Interviewer: The target is molybdenum cofactor biosynthesis protein B from Dehalococcoidia.

Target sequence: MGHIEHEALAPKSVSVAVITVSDSRTLETDESGRLIKDVLINHSHRIHSYHLLPNNTPGLDSLMEDLLGSAGIDAVVITGGTGLSHKDITIETVSPKFQKRMDGFGELFRSLSYQEIGAASVLSRAAGGITNGKVVLCLPGSAAAVRLALEKIIVPELPHMVREASR

Starting binder sequence: MTKAELRALVDKIHRDFPDAMYDLHIAVAKNVESEETKRKIMDIMSLLRSLMYDASRDMKRALQ

Here is the predicted structure of the unmutated complex.
């Protein structure tokens, strides 16, 4: 009839700030930002705030310092600006802020990406880390890359990552 | 009302807003049939998330 349920296995609600870094997208064309918000909400998480920024180092740095200092945020998810061009500044701006690097996030992302797009995955960067008790994840800007990370990594593991960050 | 009480009110509003937006998002996803209309509403809600953050941050800075 019934099973003893493990309350430790119950989903946790995580409060997430969402950032899209793009020089060309608008609120209306930001499919990736919309996808992150929709998927996280459908899994009982909360969207603390949404931010759309250009590839501008001072702007992203300032926003990250504000968010990392905020008590009401468990995680920051950033899409875009992770490529290898001179204009891409997300990882260079954000990763120096990590107190602990989550090297497995980027490694797993590229392994999964290889299965979908092959060797082109070498051009895709993703990085994760923990700072100030918060999880910070950087993803490529394409909707396909975002969907892959959400379905295979973030949805299954975000509550556990946040629990580990707050220990 | 004191400065501390006003700061606490700003914090409470900011804390409660994500829950309200969650409920509204779920209601829109379940009850609005037109994908075009649903997208327009969701885009407005994303703008509200941006503006509420900016307003709350600016109010807290003004109260320091």
């Amino acid at each position: 009839m019934g099973h003893i349920e493990h309350e430790a296995l119950a989903p946790k609600s995580v409060s997430v700030a969402v950032i899209t870094v793009s020089d060309s997208r608008t609120l209306e064309t930001d499919e990736s930002g919309r996808l992150i918000k929709d998927v996280l909400i459908n899994h009982s998480h909360r969207i603390h705030s949404y931010h759309l920024l250009p590839n501008n180092t001072p702007g992203l740095d300032s926003l990250m310092e504000d968010l990392l200092g905020s008590a009401g945020i468990d995680a920051v998810v950033i899409t875009g600006g992770t490529g290898l061009s001179h204009k891409d500044i997300t990882i260079e701006t954000v990763s120096p802020k990590f107190q602990k690097r989550m090297d497995g996030f980027g490694e797993l992302f590229r392994s999964l990406s290889y299965q979908e797009i092959g060797a082109a995955s070498v051009l895709s960067r993703a990085a994760g880390g923990i700072t100030n008790g918060k999880v910070v994840l950087c993803l490529p800007g394409s909707a396909a890359a975002v969907r892959l990370a959400l379905e295979k990594i973030i949805v299954p593991e975000l509550p556990h990552m946040v629990r580990e960050a707050s220990r | 009302m004191t400065k501390a009480e006003l700061r606490a009110l700003v914090d409470k509003i900011h804390r409660d807003f994500p829950d309200a937006m969650y409920d509204l998002h779920i209601a829109v996803a379940k009850n609005v049939e037109s994908e075009e209309t649903k997208r327009k509403i969701m885009d407005i809600m994303s703008l509200l998330r941006s503006l509420m953050y900016d307003a709350s941050r600016d109010m807290k800075r003004a109260l320091q």

Designer: Every structure and effect we discuss comes from a computer prediction, not a measurement.

Interviewer: Take R49→K in the binder's second helix, where the arginine rests against target I47 and S49. Does it weaken predicted binding?

Designer: Yes, greatly. The variant has no reliable pose, so the starting design remains the current lead. Lysine keeps the positive charge, which suggests that arginine's broad, flat end matters more here than charge alone.

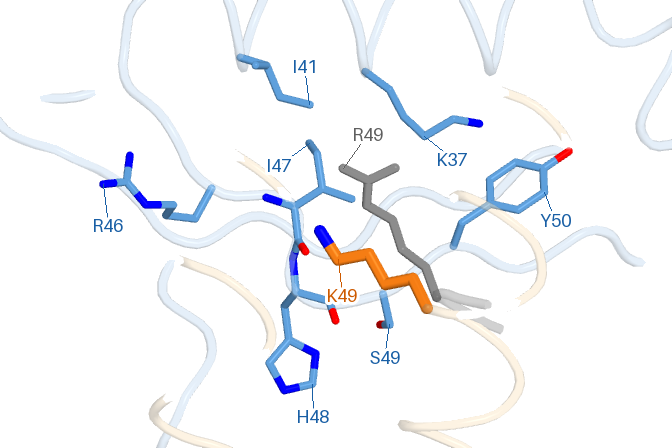
R49→K overlaid on the earlier pose near target I47 and S49, with the old side chain gray, the new one orange and target residues blue. In every panel, a dashed line is a polar contact in that particular model; a bond that most other predictions lack is treated as absent in the text.

Interviewer: In the first helix, binder D19 forms a salt bridge with target R46. After D19→S, how well does it bind?

Designer: Probably far less well, as the prediction cannot place it with confidence. Serine is short and neutral, so the likely cost is the lost charge pair. D19 stays.

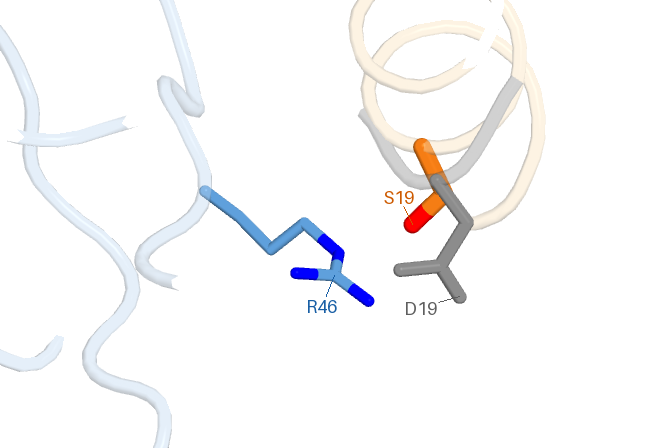
D19→S overlaid on the earlier pose beside target R46.

Interviewer: With R49→Y, replacing that arginine against target I47 and S49, does the variant match, exceed or fall short of the current lead?

Designer: It exceeds its predicted binding by a wide margin and becomes the current lead. The tyrosine keeps both contacts and adds target K37 and Y50. Its ring probably covers this patch better, without bringing a positive charge near K37. Elsewhere, binder D43 shifts its packing from target L27 to E28, binder L47 meets L27, and binder S50 settles against target Y50, while binder H14 loses its hydrogen bond to target H48 and binder P18 its contact there.

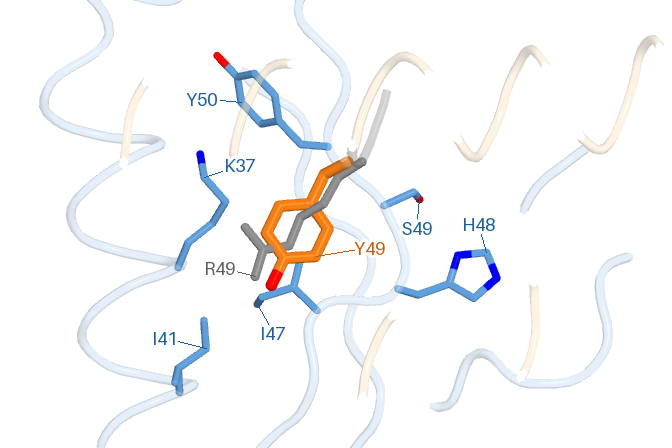
R49→Y among target K37, I47, S49 and Y50.

Interviewer: Consider H25→V + R57→K. Binder H25 hydrogen-bonds to target D38 and lies against I41, while binder R57, in the second helix, only grazes target D66. Is this predicted to be a weaker binder?

Designer: Much weaker, with no dependable pose, so neither replacement is kept. Valine cannot make the hydrogen bond to D38, which makes it the likelier culprit, but the two effects are not separated.

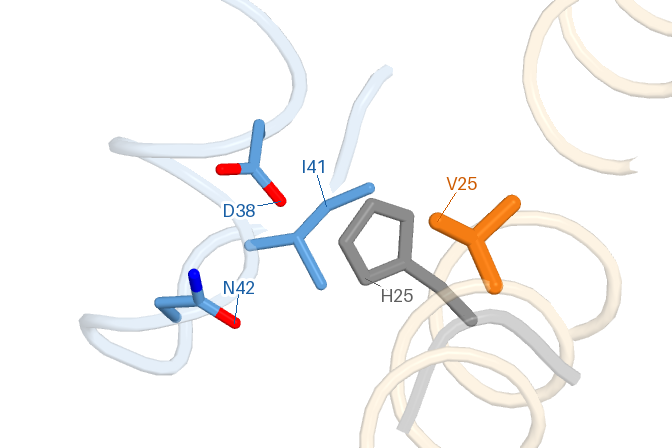
H25→V overlaid on the earlier pose near target D38, I41 and N42.

Interviewer: Binder M45, in the second helix, has no lasting contact with the target. How does M45→L fare?

Designer: It probably binds far less well, and is set aside. The leucine makes no lasting contact either. Binder S50 stops packing against target Y50 and binder D43 regains target L27, but these small shifts do not explain so large a drop.

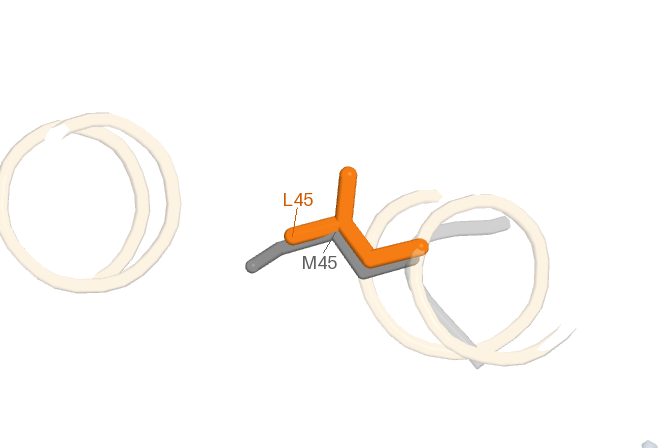
M45→L, with no target residue close enough to show.

Interviewer: R15→K + Q64→R changes a first-helix residue and the binder's tail, neither in steady contact with the target. How does that compare with the current lead?

Designer: Predicted binding is about level, and the current lead stands. Both new side chains also stay clear of the target, which probably accounts for it.

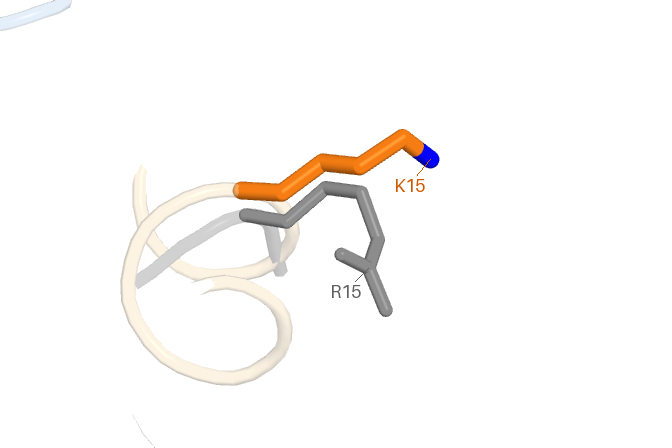
R15→K, with no target residue nearby.

Interviewer: In the second helix, binder R39 and M42 both press against target R34, with R39 putting two positive charges close together. Is R39→W + M42→L expected to weaken binding?

Designer: Yes, it is predicted to be weaker, and is dropped. The leucine still meets R34, but the tryptophan hardly reaches it. Lost packing may outweigh any relief from repulsion, though the leucine could also contribute.

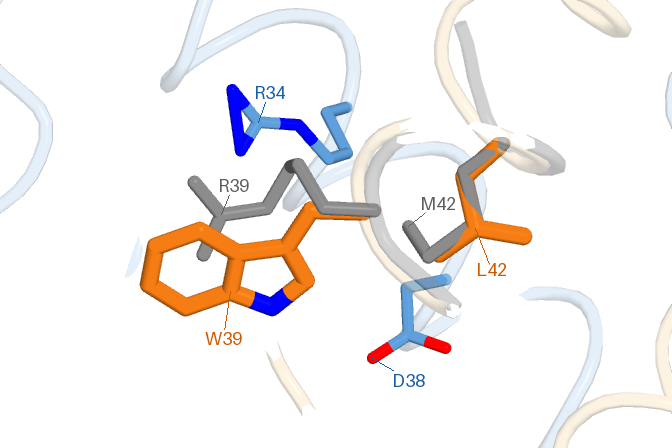
R39→W + M42→L near target R34 and D38.

Interviewer: What happens with R39→L + R57→H, replacing the binder's arginine against target R34 and the one brushing D66?

Designer: Binding is probably far poorer, and no trustworthy pose emerges. The current lead keeps both arginines. Their long reach or their charge may matter, but I cannot tell which position is responsible.

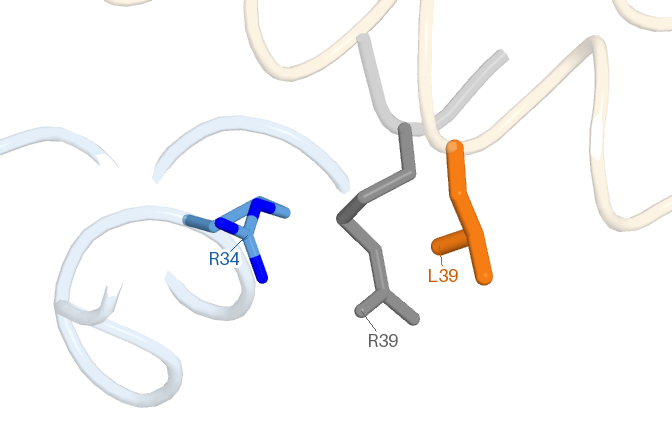
R39→L beside target R34.

Interviewer: Binder Y22, in the first helix, lies against target I41, S44, H45 and R46, and binder Y49 covers target K37, I47, S49 and Y50. Where does Y22→P + Y49→R stand against the current lead?

Designer: Far short of it in predicted binding, without a reliable pose, so both tyrosines stay. Restoring arginine undoes the earlier gain, while proline removes a broad contact and tends to break a helix. Both plausibly hurt.

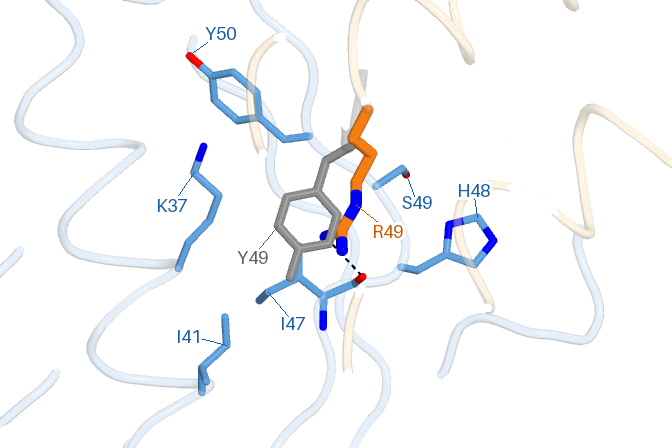
Y49→R near target K37, I47, S49 and Y50.

Interviewer: Does Y49→V alone, replacing the ring over that same target patch, weaken predicted binding?

Designer: Yes, severely. Its placement is uncertain, and Y49 stays. Valine is hydrophobic but short. Taken with lysine and arginine, it suggests this position needs both reach and a flat surface, which tyrosine supplies best.

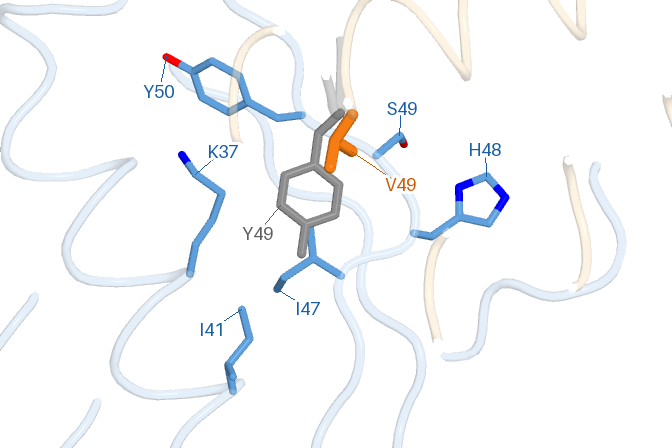
Y49→V overlaid on the earlier pose near target K37, I47, S49 and Y50.

Interviewer: R39→Y + M42→Q again changes the two binder residues resting on target R34. How well does it bind?

Designer: Probably much less well, with no convincing pose, and it is not kept. Tyrosine may fit poorly, or polar glutamine may be a poor substitute for methionine. Every variant that removes R39 loses ground, but each carries a second replacement.

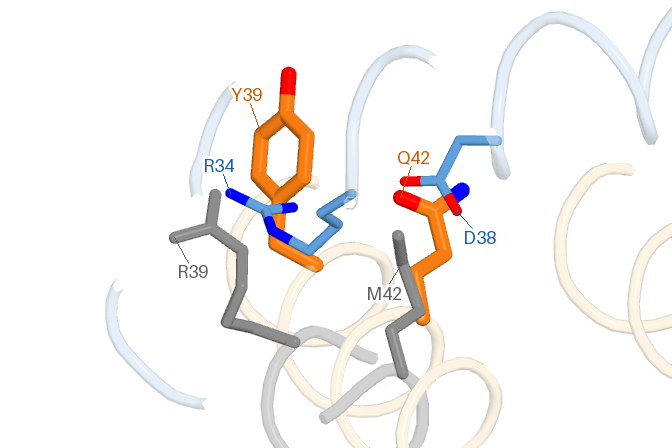
R39→Y + M42→Q near target R34 and D38.

Interviewer: Now P18→V + M45→L. In the current lead, binder P18 in the first helix touches target I47, and binder M45 has no regular partner. Does the variant match, exceed or fall short?

Designer: It exceeds the current lead in predicted binding, and both replacements carry forward. The valine contacts target R46, I47 and H48, while the leucine stays off the interface. Binder H14 now packs against H48 and hydrogen-bonds to its backbone, and binder S50 trades packing on target Y50 for a hydrogen bond to its backbone.

Valine may fit this target loop better and let the helix settle more regularly than proline does. Since M45→L alone does badly, valine looks like the helpful change, but it never appears without the leucine.

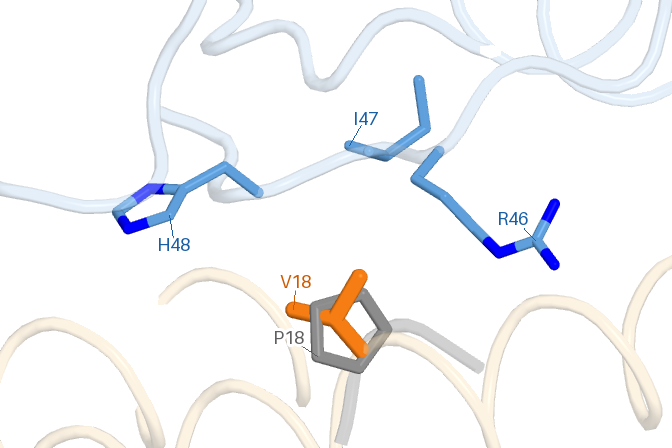
P18→V against target R46, I47 and H48.

Interviewer: Binder S46, in the second helix, hydrogen-bonds to target K37 and touches L27 and Y50. Does S46→R make a weaker binder in the prediction?

Designer: Yes, weaker, so the serine stays. The arginine hydrogen-bonds to target Y50 and the backbone of L27, and packs against both, plus R34 and K37. However, the hydrogen bond to K37 disappears, and the new charge sits near R34. Binder H25 also switches its hydrogen bond from target D38 to K37. Repulsion and rearrangement probably cost more than the added contacts return.

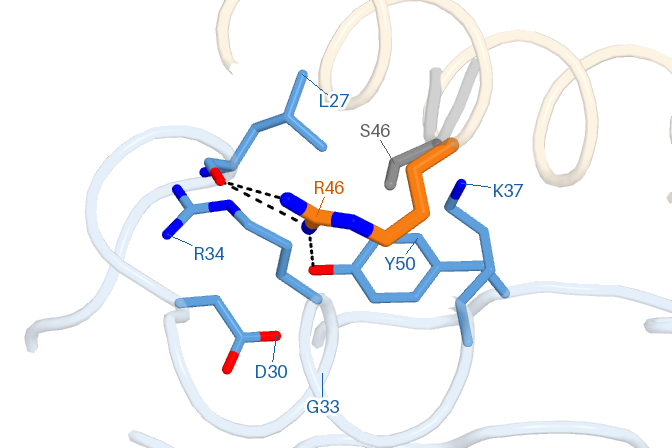
S46→R among target L27, R34, K37 and Y50.

Interviewer: What about Q64→R by itself, at the binder's tail, where the glutamine has no steady target contact?

Designer: It probably binds about as well as before, so the current lead is unchanged. The arginine finds no partner either.

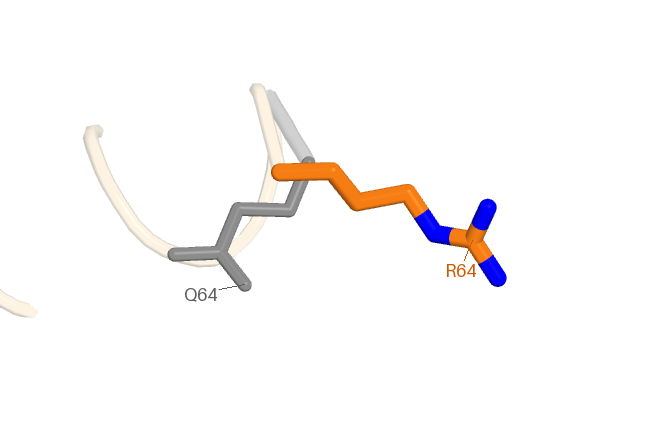
Q64→R, with no target residue within range.

Interviewer: Binder Y22 lies against target I41, S44, H45 and R46, and binder I26, one helical turn along, touches I41. How does Y22→F + I26→L compare with the current lead?

Designer: It roughly retains the predicted binding, without displacing the current lead. Both new residues keep those contacts, although binder V18 loses touch with target I47. The ring at 22 seems to matter more than its hydroxyl, and leucine apparently offers similar hydrophobic cover at 26.

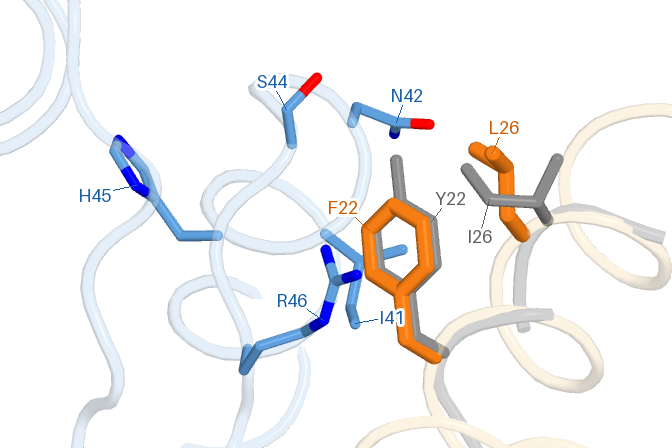
Y22→F + I26→L near target I41, S44, H45 and R46.

Interviewer: Binder R15 has no lasting contact with the target. Is R15→K alone predicted to weaken binding?

Designer: Not weaker, just about equivalent, and R15 stays. Lysine preserves the charge and likewise sits away from the target, so presumably little changes.

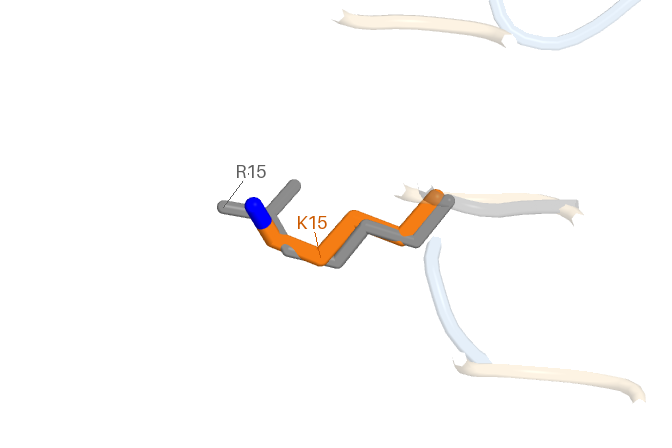
R15→K, with no target residue close enough to draw.

Interviewer: Late in the second helix, binder R61 forms a salt bridge with target D66. After R61→Q, how well does it bind?

Designer: Probably about as well, and the current lead stands. The glutamine makes no steady contact, so this salt bridge appears dispensable, unlike the one from binder D19. It may be more exposed to water, which weakens charge pairs.

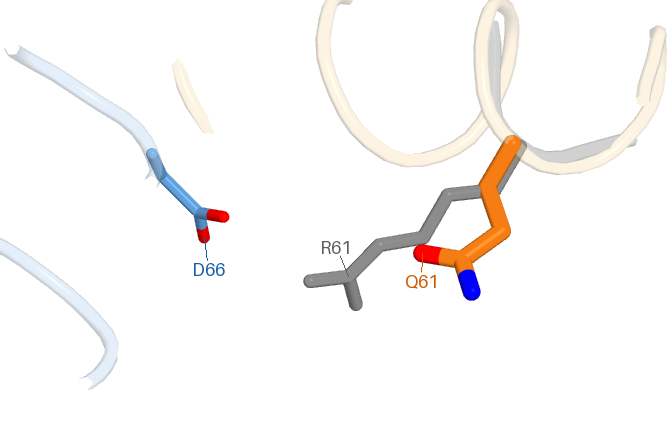
R61→Q near target D66.

Interviewer: Take Y22→F + S50→G. Binder Y22 covers target I41 and S44 through R46, while binder S50, in the second helix, hydrogen-bonds to the backbone of target Y50. Does the variant match, exceed or fall short?

Designer: It about matches the current lead in predicted binding and is not adopted. Phenylalanine again keeps the ring's contacts. Glycine only brushes target Y50, so that hydrogen bond seems unnecessary, at least in this pairing.

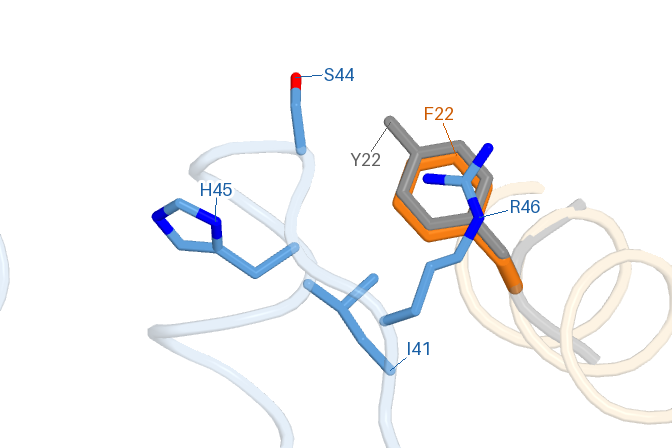
Y22→F against target I41, S44, H45 and R46.

Interviewer: Which design comes out best overall?

Designer: The one carrying P18→V + M45→L + R49→Y. Its predicted binding is far better than that of the starting design, and its interface is modelled with confidence.

Its sequence is: MTKAELRALVDKIHRDFVDAMYDLHIAVAKNVESEETKRKIMDILSLLYSLMYDASRDMKRALQ

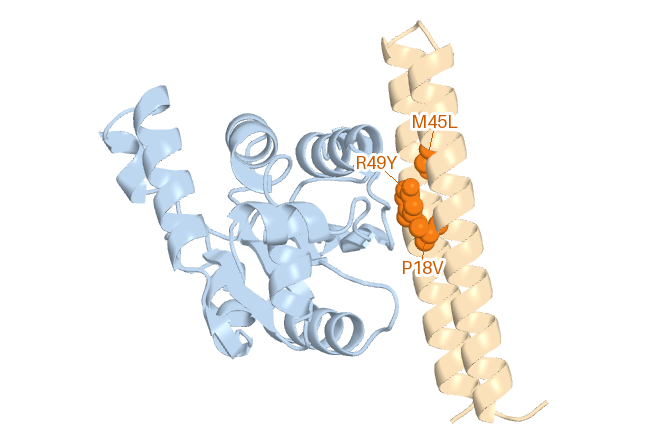
The whole final complex, with the target pale blue, the binder pale orange and side chains that differ from the start as orange spheres.

Interviewer: What does this target want from a binder?

Designer: The predictions most clearly favor a large, flat side chain at binder 49, with tyrosine spanning target K37, I47, S49 and Y50. They also favor aspartate at binder 19 opposite target R46, and a small polar residue at binder 46 to hydrogen-bond with target K37. Along the first helix, they favor an aromatic ring at 22 and a hydrophobic residue at 26 over target I41. Valine at 18 is favored together with leucine at 45.

Binder H25 against target D38, and binder R39 and M42 against target R34, look worth keeping, though that evidence comes only from paired replacements. Binder H14 on target H48, binder D43 and L47 around target L27, and binder Y53 on target H48, S49, H51 and L67 also contribute to the modelled interface, but are never varied.

The predictions disfavor lysine or valine at binder 49, serine at 19, arginine at 46, leucine at 45 on its own, and probably proline at 22. They leave more freedom at binder 15, 50, 61 and 64, where the replacements tried make little difference.